# Mutating a minibinder against a CheW-like protein

The starting design is a 93-residue helical minibinder that lays its second helix across strands and a short helical stretch of its target, a bacterial CheW-like domain-containing protein.

Target sequence: MTFWLADFLFALPVEEVVEINRSLDITPVPQAPPYVSGIINLRGQILTAIDLAKRIGLKREREAHHNVIVGREEEPLSLLVEQIGDVLEIPVSQIEEPPEVIEGLDTDFVKNVSKLPDRLLVILDPEKLFKV

Starting design: SRTLRELIREFFRELREQVEREGDPDGDNLEVFLNAQIIVFKTIRRNPDLEDRQIAEKIERRLRRYLRRNRVTPGIRQVFLRFIERLREFRRQ

Predicted structure:
């Protein structure tokens, strides 16, 4: 599952994704970390809404309106992204170790990369993201 | 008889064609298309040891739940229901 933040195309494994939702109101939480935008009520379940760009050290160019709902069994999160991408199938042979440095991005959150025809796909590490 | 893979490929082709036919000014139909892909591929990926009939049953159940929880256009709903019926037929063979 891919999505856009700034000029980067990111992906998460589809196994970690619960759903995409574009129409959730965020309730601000006082004194939360800067990367926590607030909470969302999804069908009675309270989710933490994460400003993903702030979480991974990117400056957003646009408002992050789209929710990529990701799940561990006990505490699902909403990742706020600028634009929803596609579900892609990437051959294992095209998955590479991340470089030591990616300009403008904290590589601690990057699990792998893949070279697409016209851009780099950045595959995020869900274990690092779920530690709010 | 057709394989589960062929039924899934047909479903996404029909769903993409329906989204294109209706247009998508608000992005709601693209969201439906992506959530359908997530349901199908996540079910397959999380159940590598299940037989195709068992996977088809799980896919049907999860797509029906999606339709109960989310509003879709009548045209898109019909694409879902045709696929669900094909999954039921696949399980009977």
């Amino acid at each position: 599952m891919t999505f856009w933040l700034a000029d980067f195309l990111f992906a998460l494994p589809v196994e970690e994704v619960v759903e995409i939702n574009r129409s959730l109101d965020i309730t601000p939480v006082p004194q939360a970390p800067p990367y926590v935008s607030g909470i969302i009520n999804l069908r009675g379940q309270i989710l933490t809404a994460i400003d993903l760009a702030k979480r991974i050290g990117l400056k957003r160019e646009r408002e992050a309106h789209h929710n990529v709902i990701v799940g561990r069994e006990e505490e699902p999160l909403s990742l706020l992204v600028e634009q929803i991408g596609d579900v892609l199938e990437i051959p294992v042979s095209q998955i590479e170790e991340p470089p030591e440095v990616i300009e403008g991005l904290d590589t601690d959150f990057v699990k792998n990369v893949s070279k697409l025809p016209d851009r780099l796909l950045v595959i995020l590490d869900p274990e690092k993201l779920f530690k709010v | 008889s057709r394989t589960l893979r062929e039924l899934i490929r047909e479903f996404f082709r029909e769903l993409r064609e329906q989204v294109e036919r209706e247009g998508d000014p608000d992005g709601d139909n693209l969201e439906v298309f992506l959530n359908a892909q997530i349901i199908v591929f996540k079910t397959i990926r999380r159940n590598p040891d299940l037989e195709d009939r068992q996977i088809a049953e799980k896919i049907e159940r999860r797509l029906r739940r999606y339709l109960r929880r989310n509003r879709v256009t009548p045209g898109i709903r019909q694409v879902f229901l045709r696929f669900i019926e094909r999954l039921r037929e696949f399980r009977r063979q």

Near the beginning of helix 2, binder residues D28 and E31 meet target R22. In the middle, L34, Q37 and I38 cover a largely nonpolar surface, and further along, K42, R45 and R46 surround target E15. Residues belong to the binder unless marked as the target's. All structures and binding outcomes here are computed predictions, not measurements.

## D26Q + K42M + R46K

Q: Does D26Q + K42M + R46K compromise recognition of the target?

A: Yes, predicted recognition is severely compromised. In the starting design, D26 makes a backbone hydrogen bond with target R22, while K42 and R46 bond to the backbone of target V17 and E15. The variant cannot be placed reliably, so the responsible mutation is unclear.

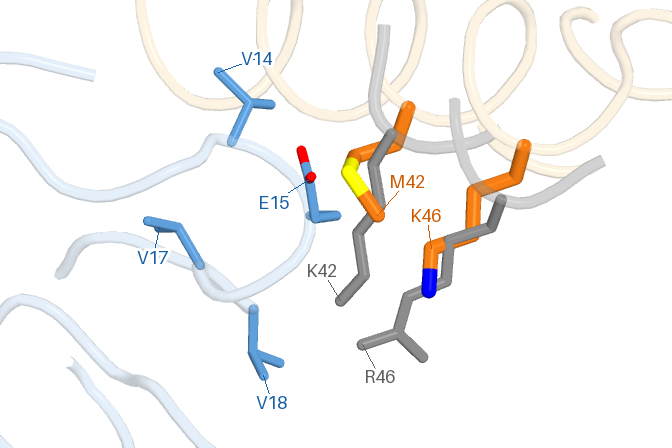
K42M and R46K near target E15 and V17, with old side chains gray, new ones orange and target residues blue. Dashes in these pictures mark polar contacts in a single prediction; the discussion ignores those that don't recur across predictions.

## F41I + R45V + R69K

Q: How would you describe the impact of F41I + R45V + R69K on binding?

A: Strongly negative, the prediction suggests. No dependable bound structure emerges. Valine cannot reproduce the salt bridge from R45 to target E15, but the other mutations may contribute too.

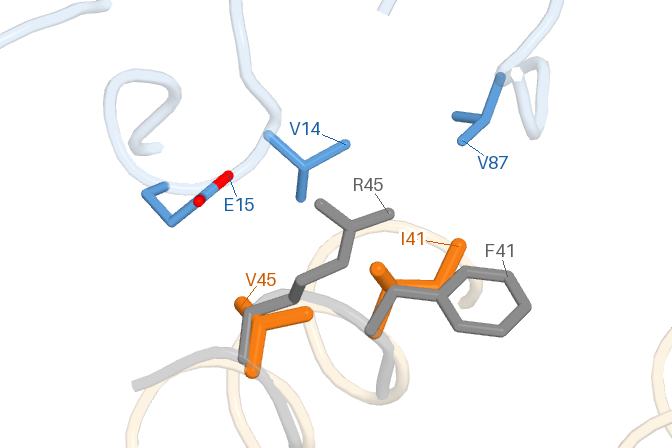
F41I and R45V beside target V14, E15 and V87.

## L30R

Q: Is the L30R variant a stronger binder than the running best?

A: Yes, it is predicted to be stronger, and becomes the running best. Leucine at this helix 2 position has no lasting target contact. Arginine, longer and positively charged, forms a salt bridge with target D86 and hydrogen bonds to the backbone of target I84 and G85, probably adding an anchor.

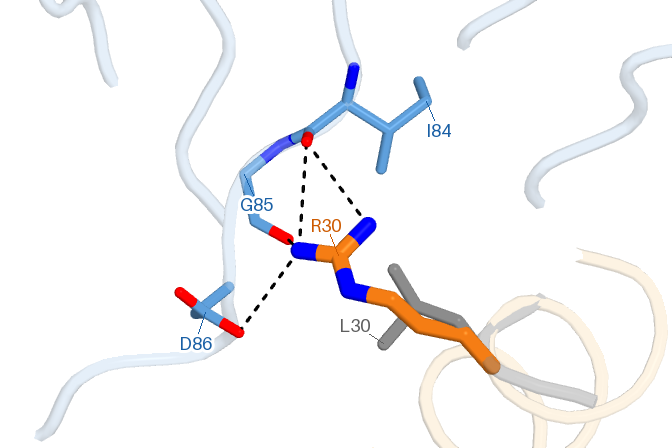
L30R beside target I84, G85 and D86.

## I38V + F41V + K42E + R45Y

Q: Does I38V + F41V + K42E + R45Y compromise recognition?

A: Yes, modelled recognition falls sharply, and the binder's position becomes uncertain. I38 ordinarily rests against target V14, V17 and I20. Shrinking it may loosen that fit, while K42E puts a negative charge near target E15.

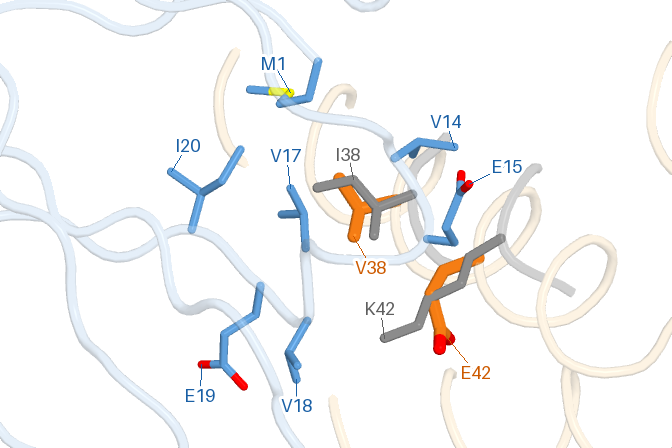
I38V and K42E near target V14, E15, V17 and I20.

## R30V

Q: How would you describe the impact of R30V?

A: Negative for predicted binding. Valine loses arginine's bonds to target I84, G85 and D86, and a backbone hydrogen bond gained between G27 and target R22 apparently does not compensate. R30 stays.

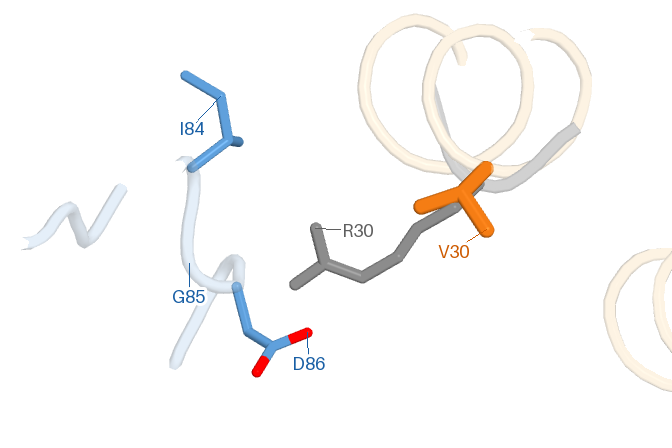
R30V beside target I84, G85 and D86.

## L34E + I38F + F41I + R45F

Q: Is L34E + I38F + F41I + R45F a stronger binder than the running best?

A: No, it is expected to be far weaker. L34 lies against target D86, which could repel a glutamate, and phenylalanine may crowd the site of I38. Without a trustworthy complex, both explanations are tentative.

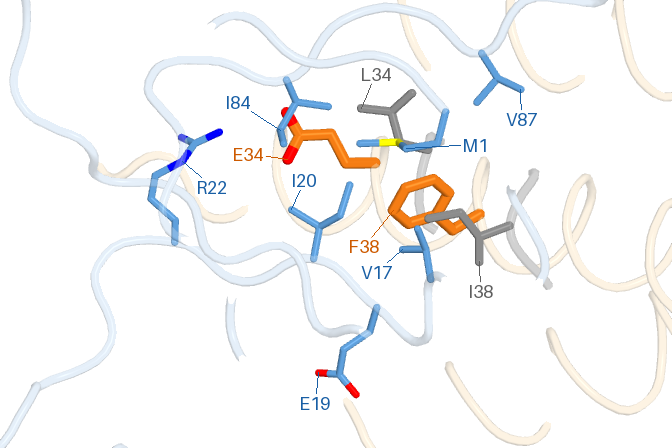
I38F and L34E near target V17, I20 and I84.

## I38F + R46W + R69K

Q: Does I38F + R46W + R69K compromise recognition?

A: Yes, computed recognition suffers greatly, with no convincing bound arrangement. Aromatic rings may fit poorly where I38 meets target V14, V17 and I20, or where R46 bonds to the backbone of target E15.

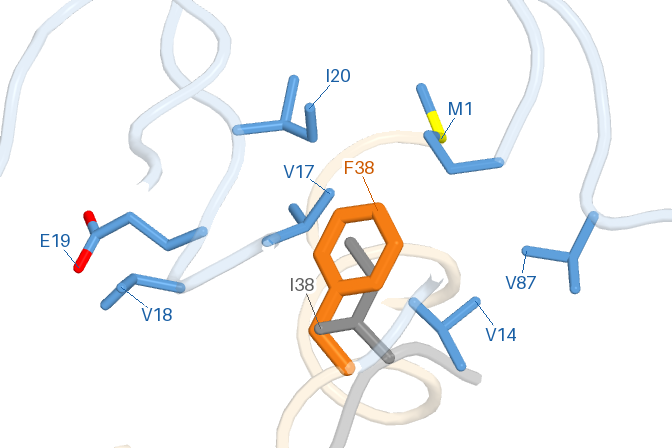
I38F among target V14, V17 and I20.

## D28E + L34W + Q37L

Q: What is the impact of D28E + L34W + Q37L on binding?

A: Very negative, according to the prediction. D28 pairs with target R22, L34 touches target D86, and Q37 touches target V87. Altered lengths and shapes could disturb these contacts, but the variant's placement is too uncertain to tell.

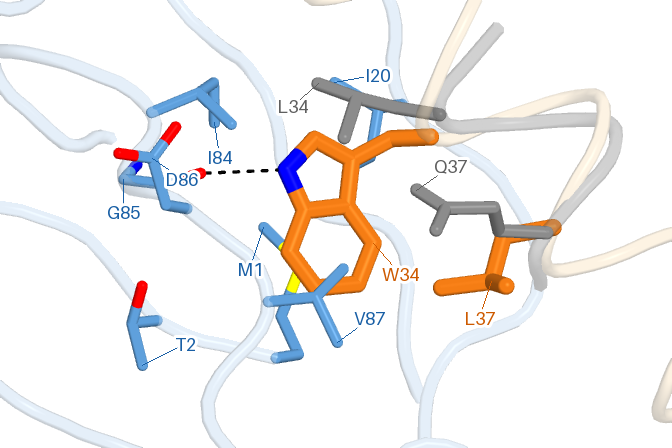
L34W and Q37L near target I84, D86 and V87.

## R30G + N35K + R45H

Q: Is R30G + N35K + R45H a stronger binder than the running best?

A: No, it is modelled as much weaker and finds no clear seat on the target. Glycine removes the side chain that pairs with target D86. The hydrogen bond from N35 to target I20 and the contact of R45 with target E15 are also at risk.

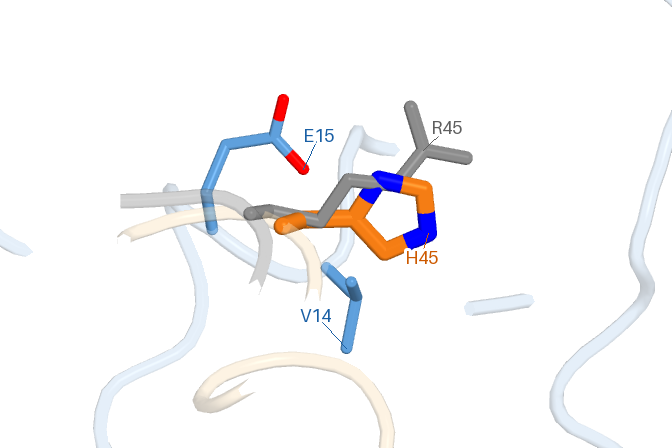
R45H beside target V14 and E15.

## E31L + K42R + R92G

Q: Does E31L + K42R + R92G compromise recognition?

A: No, predicted recognition improves, and all three mutations join R30 in the running best. Where K42 bonds to the backbone of target V17, R42 bonds to that of target E15 and G71 and lies against target E15, V17 and V18. Arginine's branched tip suits such bridging.

L31 gives up target I20 and R22 for target H66, and position 92, in helix 4, has no stable target contact either way. Elsewhere, F41 settles against target V14 and V87, while R30, N35 and I38 shed some contacts. The gain cannot be assigned to one mutation.

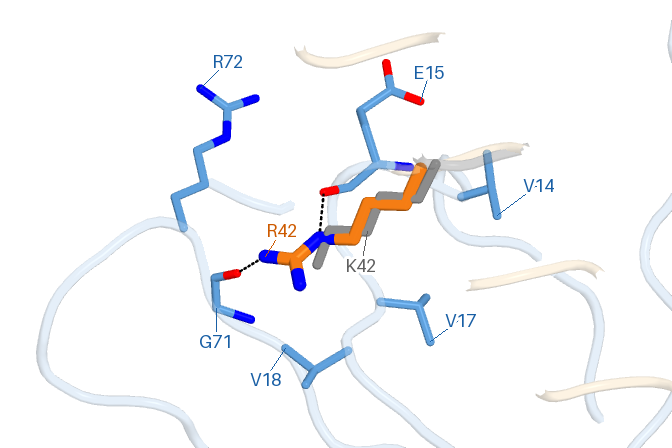
K42R near target E15, V17, V18 and G71.

## G27Y + L34M + R45L + R46V

Q: How would you describe the impact of G27Y + L34M + R45L + R46V?

A: Heavily negative for computed binding. M34 spreads over more of the target, including M1, I20 and V87, while Y27 only grazes target R22. The salt bridges from R45 and R46 to target E15 and E16 vanish, as does the bond from R46 to the target backbone. These losses plausibly outweigh the added packing.

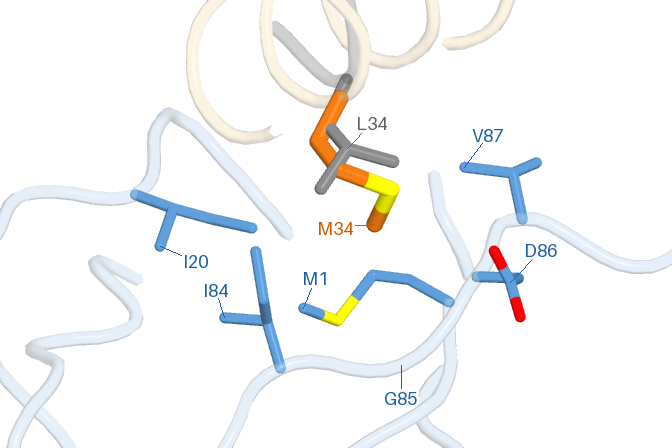
L34M among target M1, I20, D86 and V87.

## N35G

Q: Is the N35G variant a stronger binder than the running best?

A: No, it is predicted to be weaker. The hydrogen bond to the backbone of target I20 disappears, and L31 and F41 lose contact with target H66 and V87, respectively. Glycine may also destabilize helix 2.

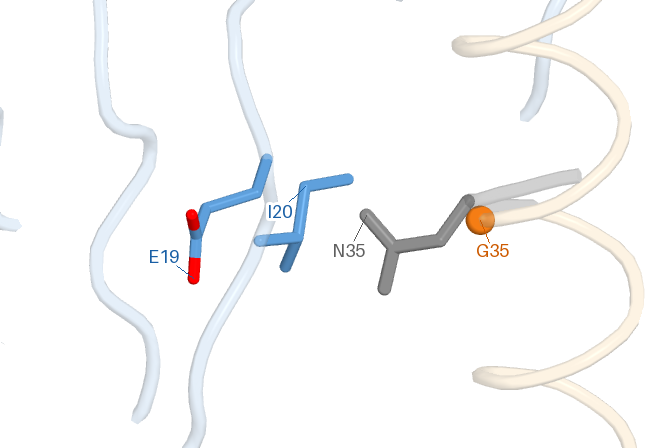
N35G beside target E19 and I20.

## G27E + L31E + F41L + R69E

Q: Does G27E + L31E + F41L + R69E compromise recognition?

A: No, modelled recognition improves, making this design the running best. In the loop, E27 makes a backbone hydrogen bond with target R22. Restored E31 leaves target H66 and regains its salt bridge and hydrogen bond with target R22. In helix 3, E69 replaces a like-charge pairing with a salt bridge to target R43. L41 keeps target V14 but releases target V87. Better charge matching is a likely explanation, though no mutation is tested alone.

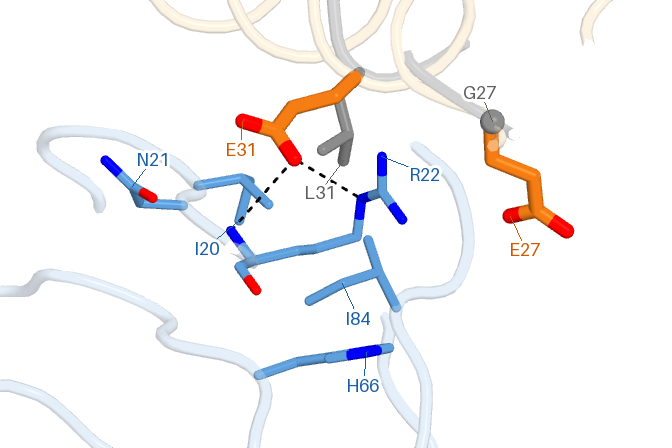
L31E and G27E near target I20, N21, R22 and H66.

## N35H + Q37Y + I38W + E69W

Q: What is the impact of N35H + Q37Y + I38W + E69W on binding?

A: It is expected to be severely negative, and no reliable complex results. Larger rings may overcrowd the contacts of helix 2 with target V17, I20 and V87, and tryptophan cannot form the salt bridge to target R43.

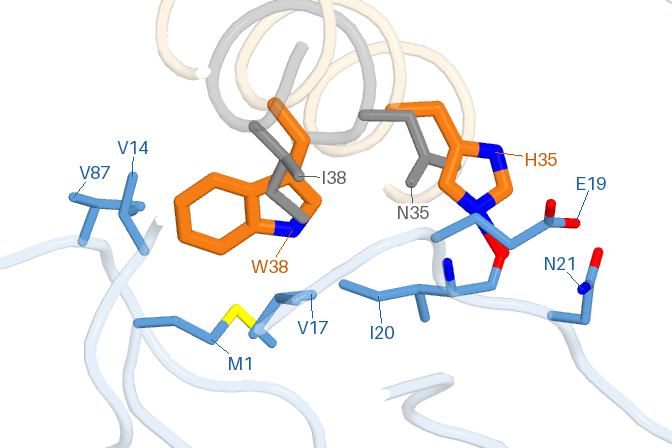
I38W and N35H near target V17, E19 and I20.

## R46D

Q: Is the R46D variant a stronger binder than the running best?

A: No, its computed binding is far weaker. R46 bonds to the backbone of target E15 and pairs with target E16, despite lying near the like charge of target R72. Aspartate hardly reaches the surface, and R42 also loses its hydrogen bond to target E15. A short, negative side chain seems ill suited to this acidic patch.

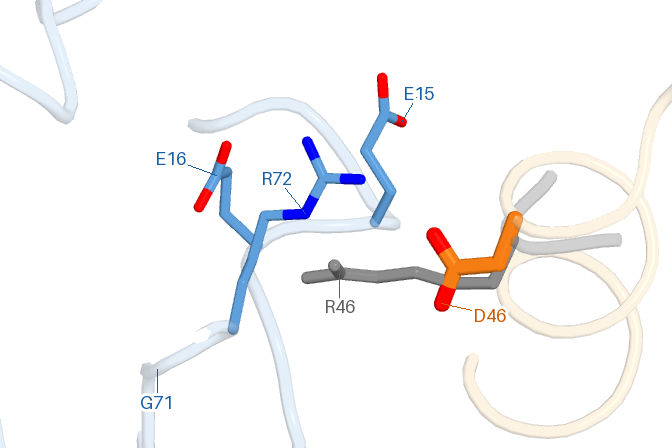
R46D near target E15, E16 and R72.

## Q37A

Q: Does Q37A compromise recognition?

A: Yes, predicted recognition drops steeply. Glutamine rests against target V87, which alanine only brushes. Side-chain reach appears to matter, although this small contact change does not fully explain so large a loss.

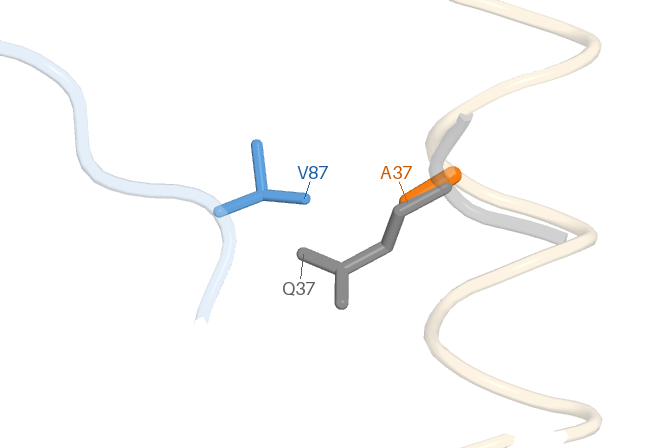
Q37A beside target V87.

## D28S + Q37W + R45K

Q: How would you describe the impact of D28S + Q37W + R45K?

A: Strongly negative for modelled binding. W37 still touches target V87, but S28 and K45 lack the salt bridges to target R22 and E15. E27 also loses its bond with target R22, and R46 its packing against target R72.

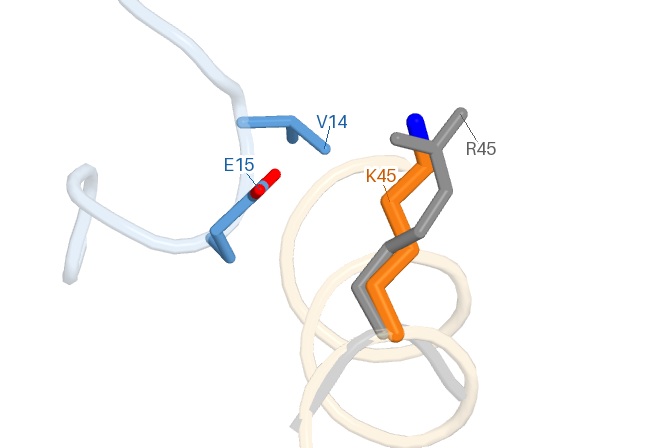
R45K beside target V14 and E15.

## R45K

Q: Is the R45K variant a stronger binder than the running best?

A: No, it is predicted to be about equivalent, and R45 stays. Lysine keeps the packing against target V14 and E15 without the salt bridge, so that bridge seems dispensable. The preceding design's loss therefore probably involves D28S, Q37W or both.

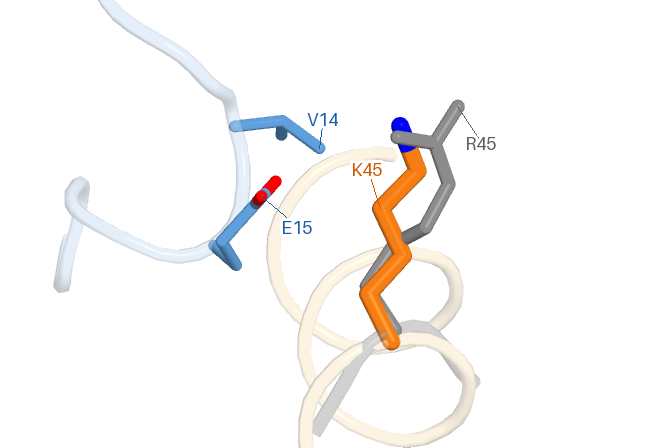
R45K with target V14 and E15.

## The overall best design

The best design carries G27E + L30R + F41L + K42R + R69E + R92G. It is predicted to bind far better than the start, and its interface is modelled with confidence.

Final design: SRTLRELIREFFRELREQVEREGDPDEDNREVFLNAQIIVLRTIRRNPDLEDRQIAEKIERRLRRYLRENRVTPGIRQVFLRFIERLREFRGQ

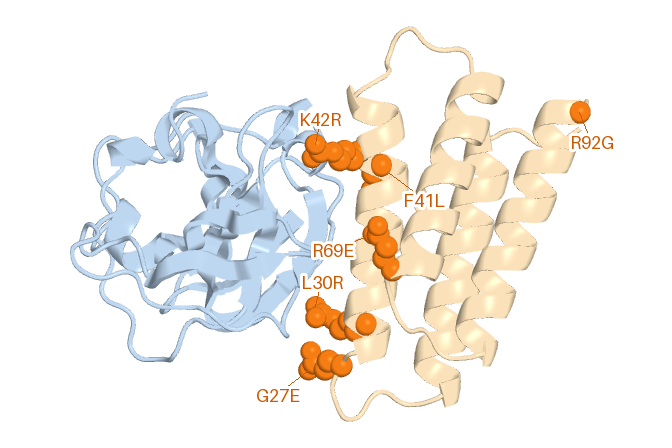
The final complex, with the target pale blue, the binder pale orange and side chains that differ from the start as orange spheres.

## What this target wants from a binder

The predictions favor a helix with a compact nonpolar centre and matched charges around it. Acidic D28 and E31 face target R22, and E69 faces target R43. Arginines at 30, 42 and 46 bond to the target backbone, with R30 and R46 also pairing with target D86 and E16. Position 45 accepts arginine or lysine.

In the centre, L34, I38 and L41 provide aliphatic packing, N35 bonds to the backbone of target I20, and Q37 reaches target V87. Single mutations give the clearest support for R30, N35, Q37 and R46.

The predictions disfavor short side chains at those four positions, including aspartate at 46. Designs with aromatic residues at 34, 37 or 38 also fare poorly, though each carries other mutations that may share the blame.